Side-chain requirements of a minibinder against an Ekhidna Hpt domain-containing protein

The target, an Hpt domain-containing protein from Ekhidna or one domain of it, has the sequence: MEKIDFTYLEVLSEDDDEFKNEFIATFEETYLSLVKKMREELEAGDMENLSKSAHQLKPSAKMIHLRCGDTLEELQYDPNKATKEIIEDINAQCEDALKQLKDWQAK

The starting 65-residue minibinder has the sequence: MSPALRKLVSLGENAARAAKKHGYTPKEAADLAWQVVSTFTEFLGVDDKNRAFAKRVPEKEANKN

Co-folded model of the target and the binder:
């Protein structure tokens, strides 16, 4: 389990208390929706839309420097590399990150 | 301006200003603010024209004197 990088979030939330809440809610809803989409798109062989879904999730992952940010970029440009195992690893990284974000929010 | 677009513009402006306040260069501030706008753009459901407009806000605000 890797500790996520809070540098950007700490800068952005210093004078904007609502930013924490907004980012965490947006992150949770975005990754749950887009991982679900990527699972469906992989099963359907819909590589064009899988590329779009990866592109849409990438900024959220990059904001907190998750390793899957690079994976999502690879899938954006080469969606035929997608496997169920890759998508589930993206989900696991986002799920763990959400737990850390919620712990950080509680402080 | 629509509420969604107003929110994206505010997010981008606030992000660029916060980054500059923490010693980020104008380019670094624009990059961070662009990442913020990009993160929220998909969730807020803005159309293509408004998306392009909102994505210019980070650089404009980051380079303000």
């Amino acid at each position: 389990m890797e500790k996520i990088d809070f540098t950007y979030l700490e800068v952005l939330s210093e004078d904007d208390d609502e930013f924490k809440n907004e980012f965490i809610a947006t992150f949770e809803e975005t990754y749950l929706s887009l991982v679900k989409k990527m699972r469906e798109e992989l099963e359907a062989g819909d590589m064009e839309n899988l590329s779009k879904s990866a592109h849409q999730l990438k900024p959220s992952a990059k904001m907190i420097h998750l390793r899957c940010g690079d994976t999502l970029e690879e899938l954006q440009y080469d969606p035929n590399k997608a496997t169920k195992e890759i998508i589930e690893d993206i989900n696991a990284q986002c799920e763990d990150a959400l737990k850390q974000l919620k712990d950080w929010q509680a402080k | 301006m629509s509420p969604a677009l107003r929110k994206l513009v505010s997010l981008g402006e606030n992000a660029a200003r916060a980054a500059k306040k923490h010693g980020y260069t104008p380019k670094e501030a624009a990059d961070l603010a662009w990442q913020v706008v990009s993160t929220f753009t998909e969730f807020l459901g803005v159309d293509d024209k408004n998306r392009a407009f909102a994505k210019r806000v980070p650089e404009k605000e980051a380079n303000k004197n």

The site is largely helical. Target residues Tyr8, Val11, Leu12, Phe19, Phe23, Pro59 and Met63 offer nonpolar surface, accompanied by the acidic Glu14, Asp15 and Glu22 and the polar Thr26 and Gln56. The binder meets them mainly with its first two helices. Structures and binding changes alike come from a model's assessment of each variant, not from measurement.

1. Glu42Tyr replaces a glutamate in binder helix 2 that lies against target Gln56 and hydrogen-bonds to it. The mutation leaves the design a stronger predicted binder, and it becomes the current lead. Tyrosine keeps contact with Gln56, reaches target Thr30, Ser33 and Leu34, and hydrogen-bonds to Ser33. A broad ring with a polar tip probably suits this mixed surface.

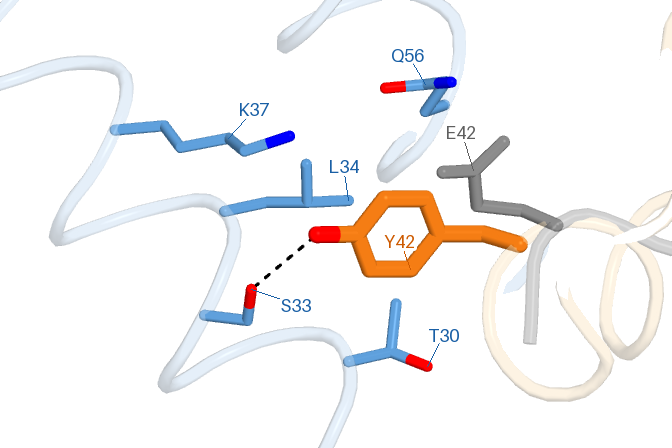
Glu42Tyr is shown with the old side chain gray, the new one orange, and target Thr30, Ser33, Leu34, Lys37 and Gln56 blue. In every panel, a dashed line is a polar contact in that particular model; some don't hold up in repeat predictions, and the text doesn't count them.

2. Gln35Leu and Phe43Thr alter helix 2, where the glutamine touches target Met63 and the phenylalanine target Thr26 and Glu29. Given both, the model expects improved binding, and both are carried forward. Leucine spans target Tyr8, Pro59, Lys62 and Met63, while threonine keeps the ring's partners and adds a hydrogen bond to Thr26. Either wider nonpolar contact or the new bond could be responsible.

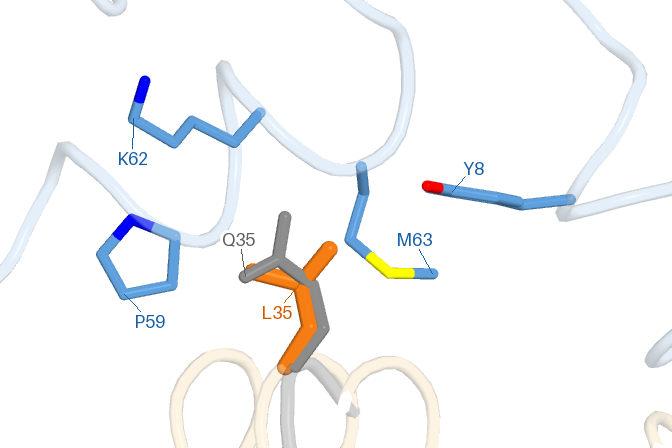
Gln35Leu is shown with target Tyr8, Pro59, Lys62 and Met63.

3. Phe40Pro removes a helix 2 ring that rests on target Phe19, Glu22, Phe23 and Thr26. In the prediction, it renders the binder far less sticky toward the target than the current lead. The model cannot place this variant reliably, so its contacts are unknown. Proline probably disrupts the helix as well as forfeiting the aromatic packing.

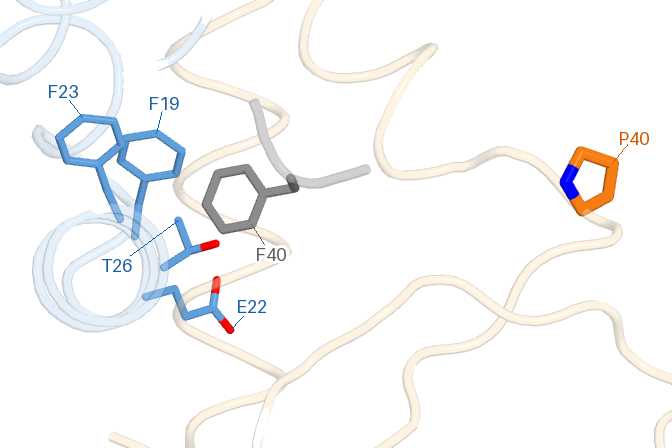
Phe40Pro is overlaid on the earlier design's pose, beside target Phe19, Glu22, Phe23 and Thr26.

4. Arg51Gly removes a helix 3 side chain that has no lasting contact with the target. For this binder, the mutation is predicted to be binding-neutral, and it is not kept. Glycine also makes no stable contact, which suggests that the arginine is dispensable.

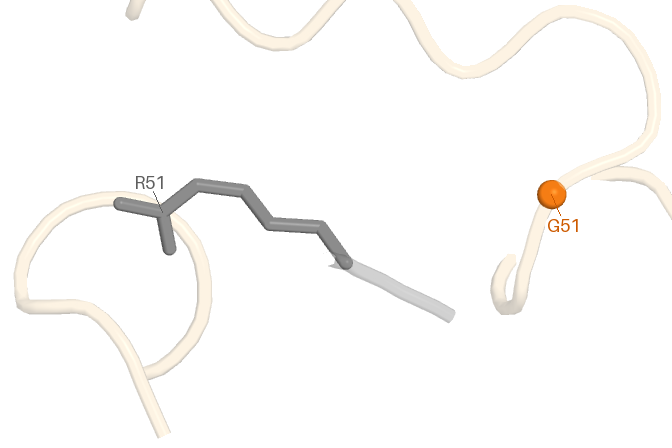
Arg51Gly is shown with the old binder overlaid on the new pose and no target residue nearby.

5. Ala19Leu enlarges a helix 1 residue that only grazes target Val11. Predicted binding worsens, and the current lead stands. Leucine reaches target Tyr8 and Leu12, but binder Ala18, His22 and Leu32 lose their respective contacts with target Val11, Glu14 and Leu12. The added bulk seems to displace its neighbors.

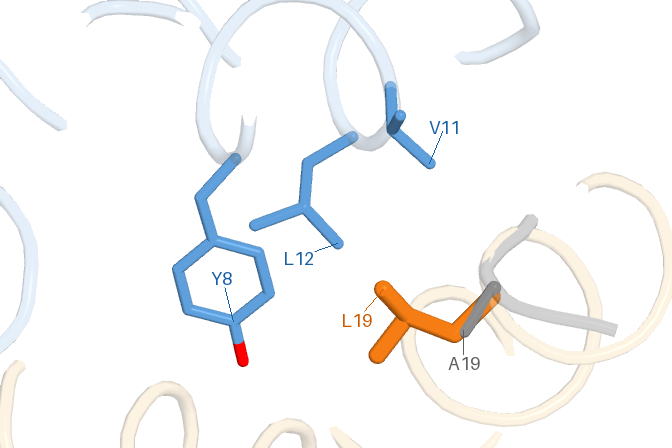
Ala19Leu is shown with target Tyr8, Val11 and Leu12.

6. Val36Leu lengthens a helix 2 side chain seated against target Leu12 and Met63. It leaves the design a weaker binder in the model, so valine stays. Leucine adds target Phe19, but binder Leu11 loses that same partner, and binder Ala18 and Thr39 also give up contacts. The space may already be well filled by valine.

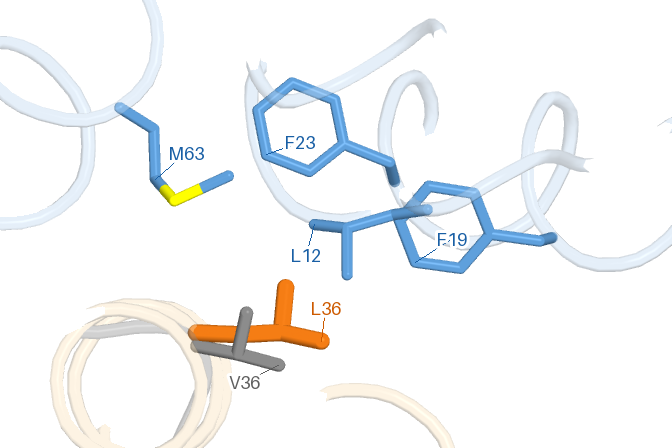
Val36Leu is shown with target Leu12, Phe19, Phe23 and Met63.

7. Thr43Val changes a residue that touches target Thr26 and Glu29 and hydrogen-bonds to the former, while Phe53Tyr changes a helix 3 residue outside the interface. Given the pair, the model expects essentially unaltered binding, and neither is kept. Valine retains both partners without the hydrogen bond, and tyrosine gains none. That bond therefore appears to matter little.

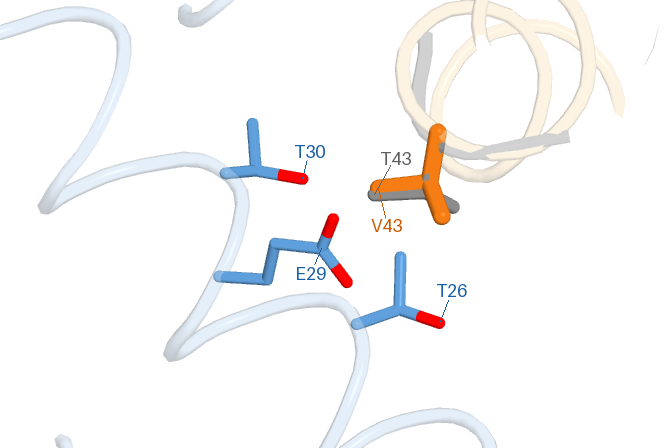
Thr43Val is shown with target Thr26, Glu29 and Thr30.

8. Leu11Arg puts a charge where binder helix 1 leans on target Phe19. As modelled, it renders the binder less sticky, and it is set aside. Arginine still touches Phe19 and forms salt bridges with target Asp16 and Glu22. However, binder Ala18 parts from target Val11, and binder Thr39 from target Ser60 and Met63. Accommodating arginine may cost more packing than the charge pairs repay.

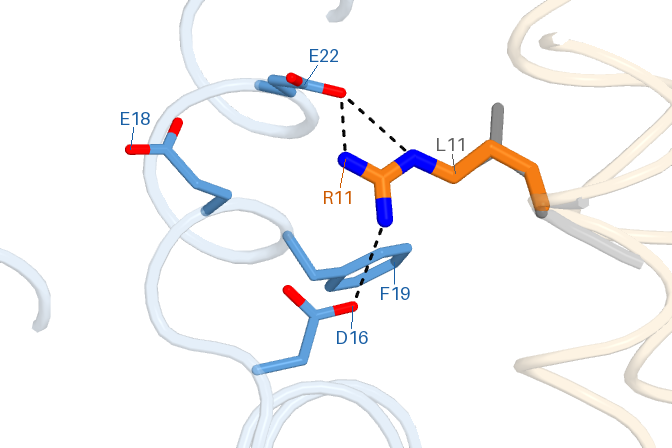
Leu11Arg is shown with target Asp16, Glu18, Phe19 and Glu22.

9. Arg51Ala shortens the helix 3 arginine, which has no consistent target partner. The mutation is computed to be binding-neutral, and the current lead remains. Alanine likewise finds no partner. As with glycine, simply removing this positive charge seems to make little difference.

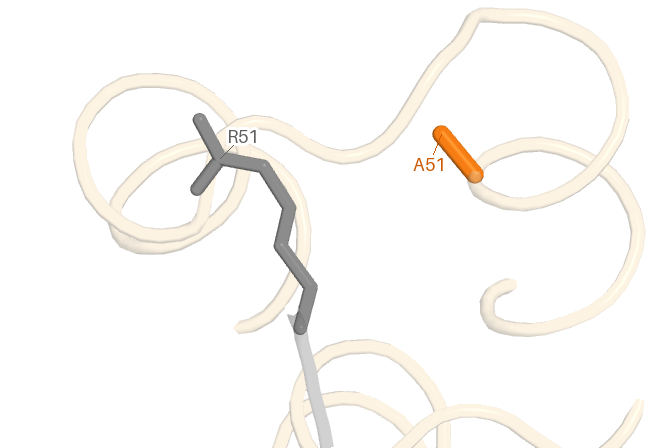
Arg51Ala is shown with the old binder overlaid on the new pose and no target residue nearby.

10. Val36Ile adds one carbon to the binder residue touching target Leu12 and Met63. Predicted binding worsens sharply, and valine is retained. Isoleucine keeps both partners and adds target Phe19, while binder His22 loses its packing against target Glu14. Crowding is again plausible, although these modest contact changes do not explain so large a loss.

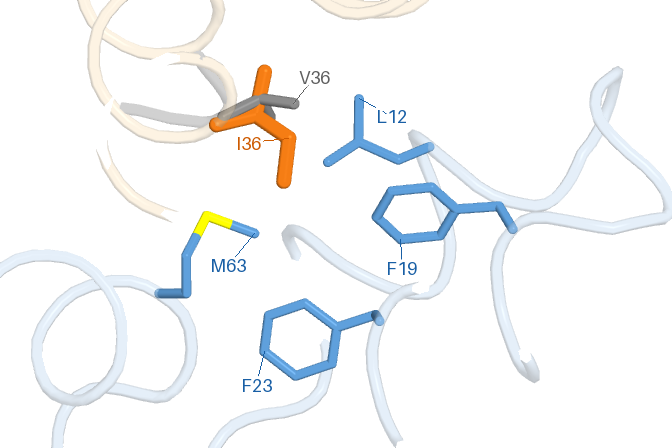
Val36Ile is shown with target Leu12, Phe19, Phe23 and Met63.

11. Thr43Val, now alone, removes the binder hydroxyl that bonds to target Thr26. It leaves the design about an equally good predicted binder and is not adopted. Valine lies against target Thr26, Glu29 and Thr30, so a small branched side chain apparently serves with or without a hydroxyl.

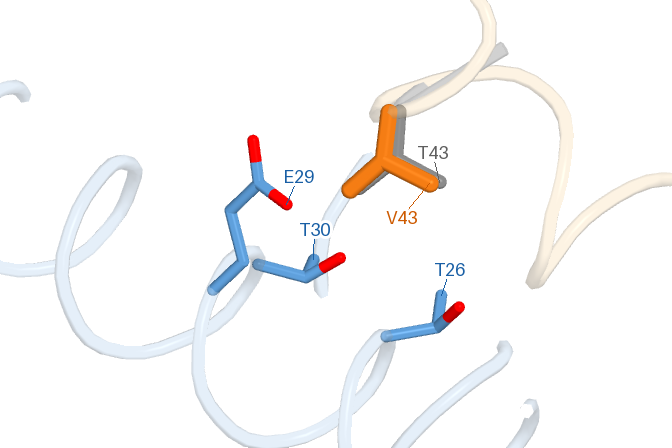
The single mutation Thr43Val is shown with target Thr26, Glu29 and Thr30.

12. Leu11Lys replaces the leucine on target Phe19, and Asp31Glu extends a helix 2 residue with no regular target contact. Given both, the model expects little change in binding, and neither is retained. Lysine trades Phe19 for a salt bridge with target Glu22, while the glutamate remains unengaged. The trade may be roughly even, though the paired mutation prevents a clean comparison with arginine.

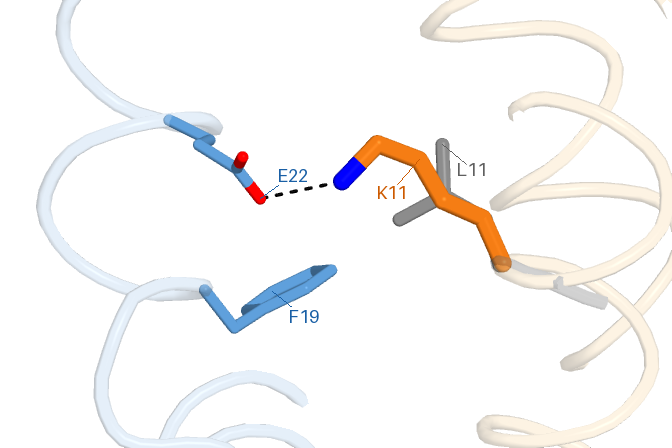
Leu11Lys is shown with target Phe19 and Glu22.

13. Ala15Val and His22Asn alter helix 1, where the alanine brushes target Leu12 and the histidine touches target Val11 and Glu14, hydrogen-bonding to the latter. In the prediction, they render the binder far less sticky, and both are dropped. Asparagine keeps Val11 and the hydrogen bond but no longer packs against Glu14. The new valine presses on Leu12, which binder Val36 loses. Crowding by valine or loss of the histidine ring could each contribute.

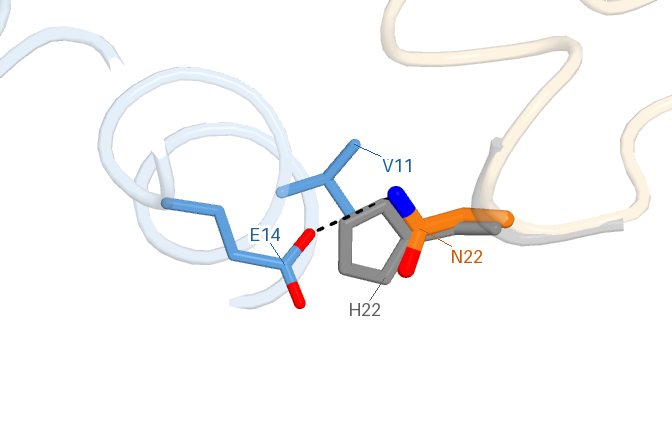
His22Asn is shown with target Val11 and Glu14.

14. Leu32Tyr replaces a helix 2 leucine nestled against target Tyr8 and Leu12. For this binder, the mutation hinders predicted binding, so leucine stays. Tyrosine touches target Tyr8 and Val11 and hydrogen-bonds to the Tyr8 backbone, but gives up Leu12. The long, rigid ring probably fits this nonpolar patch less well.

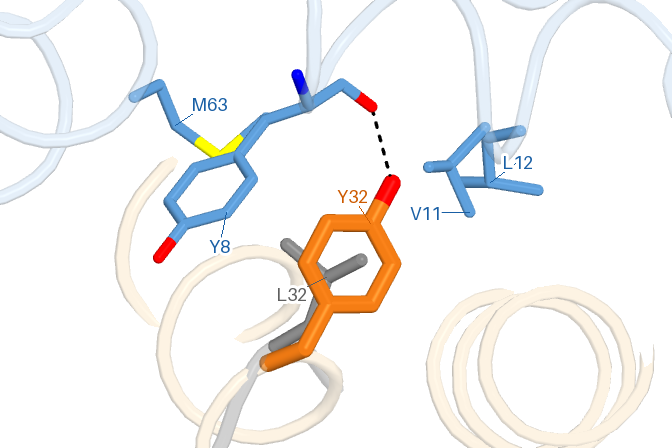
Leu32Tyr is shown with target Tyr8, Val11, Leu12 and Met63.

15. Val36Phe introduces a ring where valine meets target Leu12 and Met63. Modelled binding worsens greatly, and the current lead is unchanged. Phenylalanine adds target Phe19, but helix 1 contacts rearrange: binder Leu11 loses Phe19, and binder Lys21 switches from target Asp15 to Glu14. All three larger residues thus reach Phe19 yet fare worse, which suggests a tight size limit.

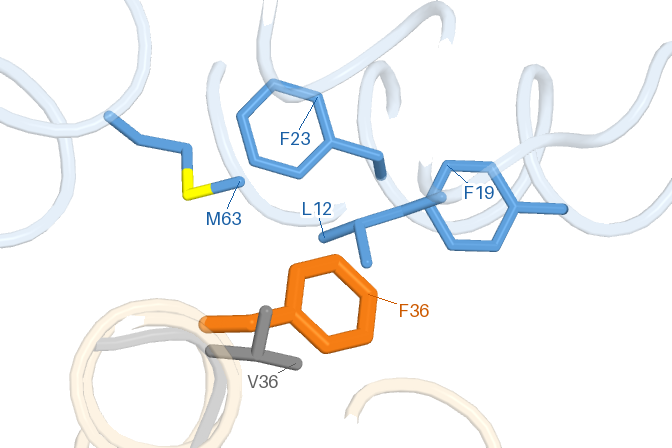
Val36Phe is shown with target Leu12, Phe19, Phe23 and Met63.

16. Phe40Tyr adds a hydroxyl to the binder ring lying among target Phe19, Glu22, Phe23 and Thr26. It leaves the design a much weaker predicted binder and is rejected. Tyrosine keeps those partners and hydrogen-bonds to the Phe23 backbone, while binder Thr43 loses its bond to Thr26. Making room for the hydroxyl and stripping it of water may outweigh the new bond.

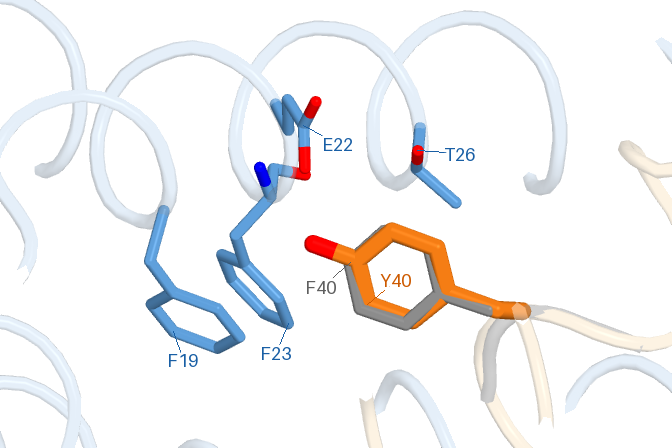
Phe40Tyr is shown with target Phe19, Glu22, Phe23 and Thr26.

17. Glu13Val in helix 1 and Arg51Glu in helix 3 change binder residues without persistent target contacts. Given the pair, the model expects improved binding, and the variant becomes the current lead. Neither new residue engages the target, so contacts do not explain the gain. An effect on the binder's fold or charge distribution is possible, but neither mutation can be credited alone.

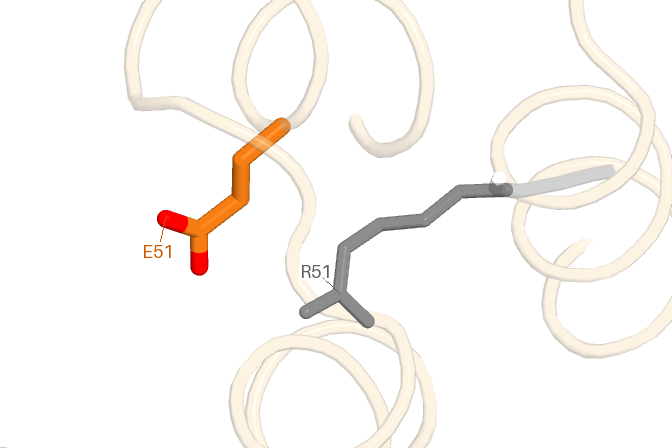
Arg51Glu is shown with the old binder overlaid on the new pose and no target residue nearby.

18. Pro58Ala replaces a helix 3 proline away from the interface. The mutation helps predicted binding and is carried forward. Alanine makes no stable target contact, and binder Thr39 loses target Ser60, so the contacts offer no explanation. Alanine may instead steady the helix by supplying the backbone hydrogen bond that proline cannot donate.

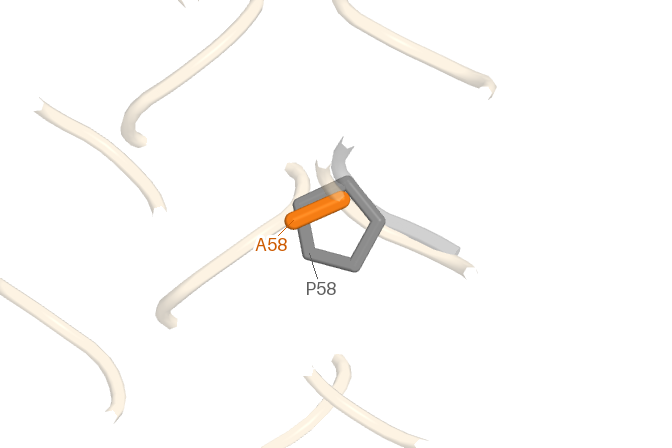
Pro58Ala is shown with no target residue close enough to draw.

19. Lys21His replaces a helix 1 lysine that forms a salt bridge with target Asp15. Predicted binding holds, and the current lead keeps its lysine. Histidine has no lasting target contact, which suggests that the bridge contributes little.

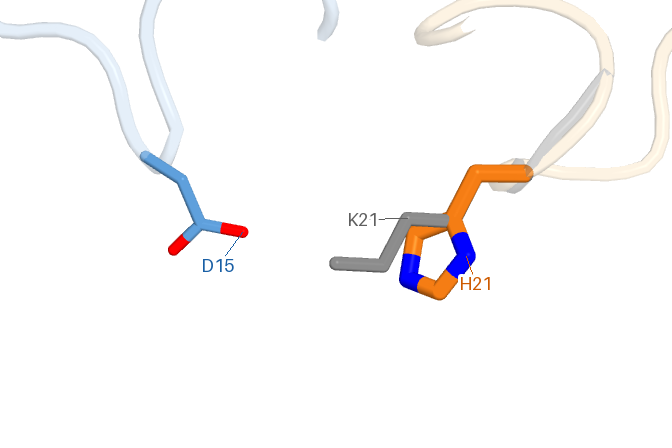
Lys21His is shown with target Asp15.

The best design of the series is that of trial 18, which carries Glu13Val, Gln35Leu, Glu42Tyr, Phe43Thr, Arg51Glu and Pro58Ala. Its interface is modelled with confidence, and it is predicted to bind far better than the starting design.

Its sequence is: MSPALRKLVSLGVNAARAAKKHGYTPKEAADLAWLVVSTFTYTLGVDDKNEAFAKRVAEKEANKN

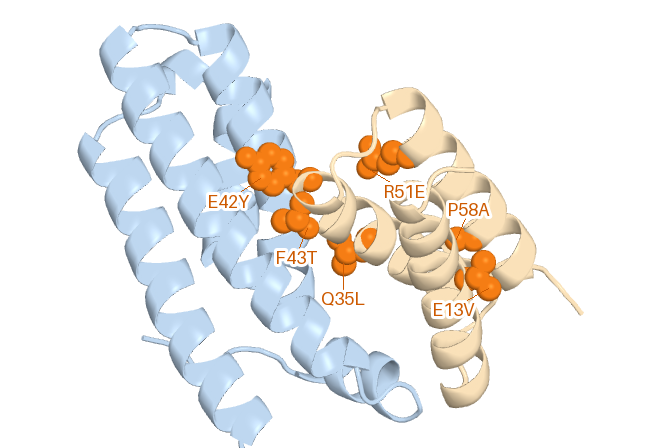
The final complex is shown with the target pale blue, the binder pale orange, and side chains that differ from the start as orange spheres.

Against this target, the predictions favor a closely fitted, largely nonpolar face on binder helix 2. They prefer leucine at 32 against target Tyr8 and Leu12, valine at 36 against target Leu12 and Met63, and phenylalanine at 40 against target Phe19 and Phe23. Tyrosine at 42 suits the more polar surface around target Ser33. Leucine at 35 and threonine at 43 are favored as a pair, with valine serving about as well at 43. Binder helix 1 adds contacts through Leu11, Ala18 and His22. Away from the interface, the model prefers alanine to proline at 58, and favors valine at 13 together with glutamate at 51.

The predictions argue against extra bulk at binder positions 19 and 36, tyrosine at 32 or 40, proline at 40, arginine at 11, and the combination of Ala15Val with His22Asn. They favor preserving the nonpolar fit over adding a hydrogen bond or salt bridge that disturbs it.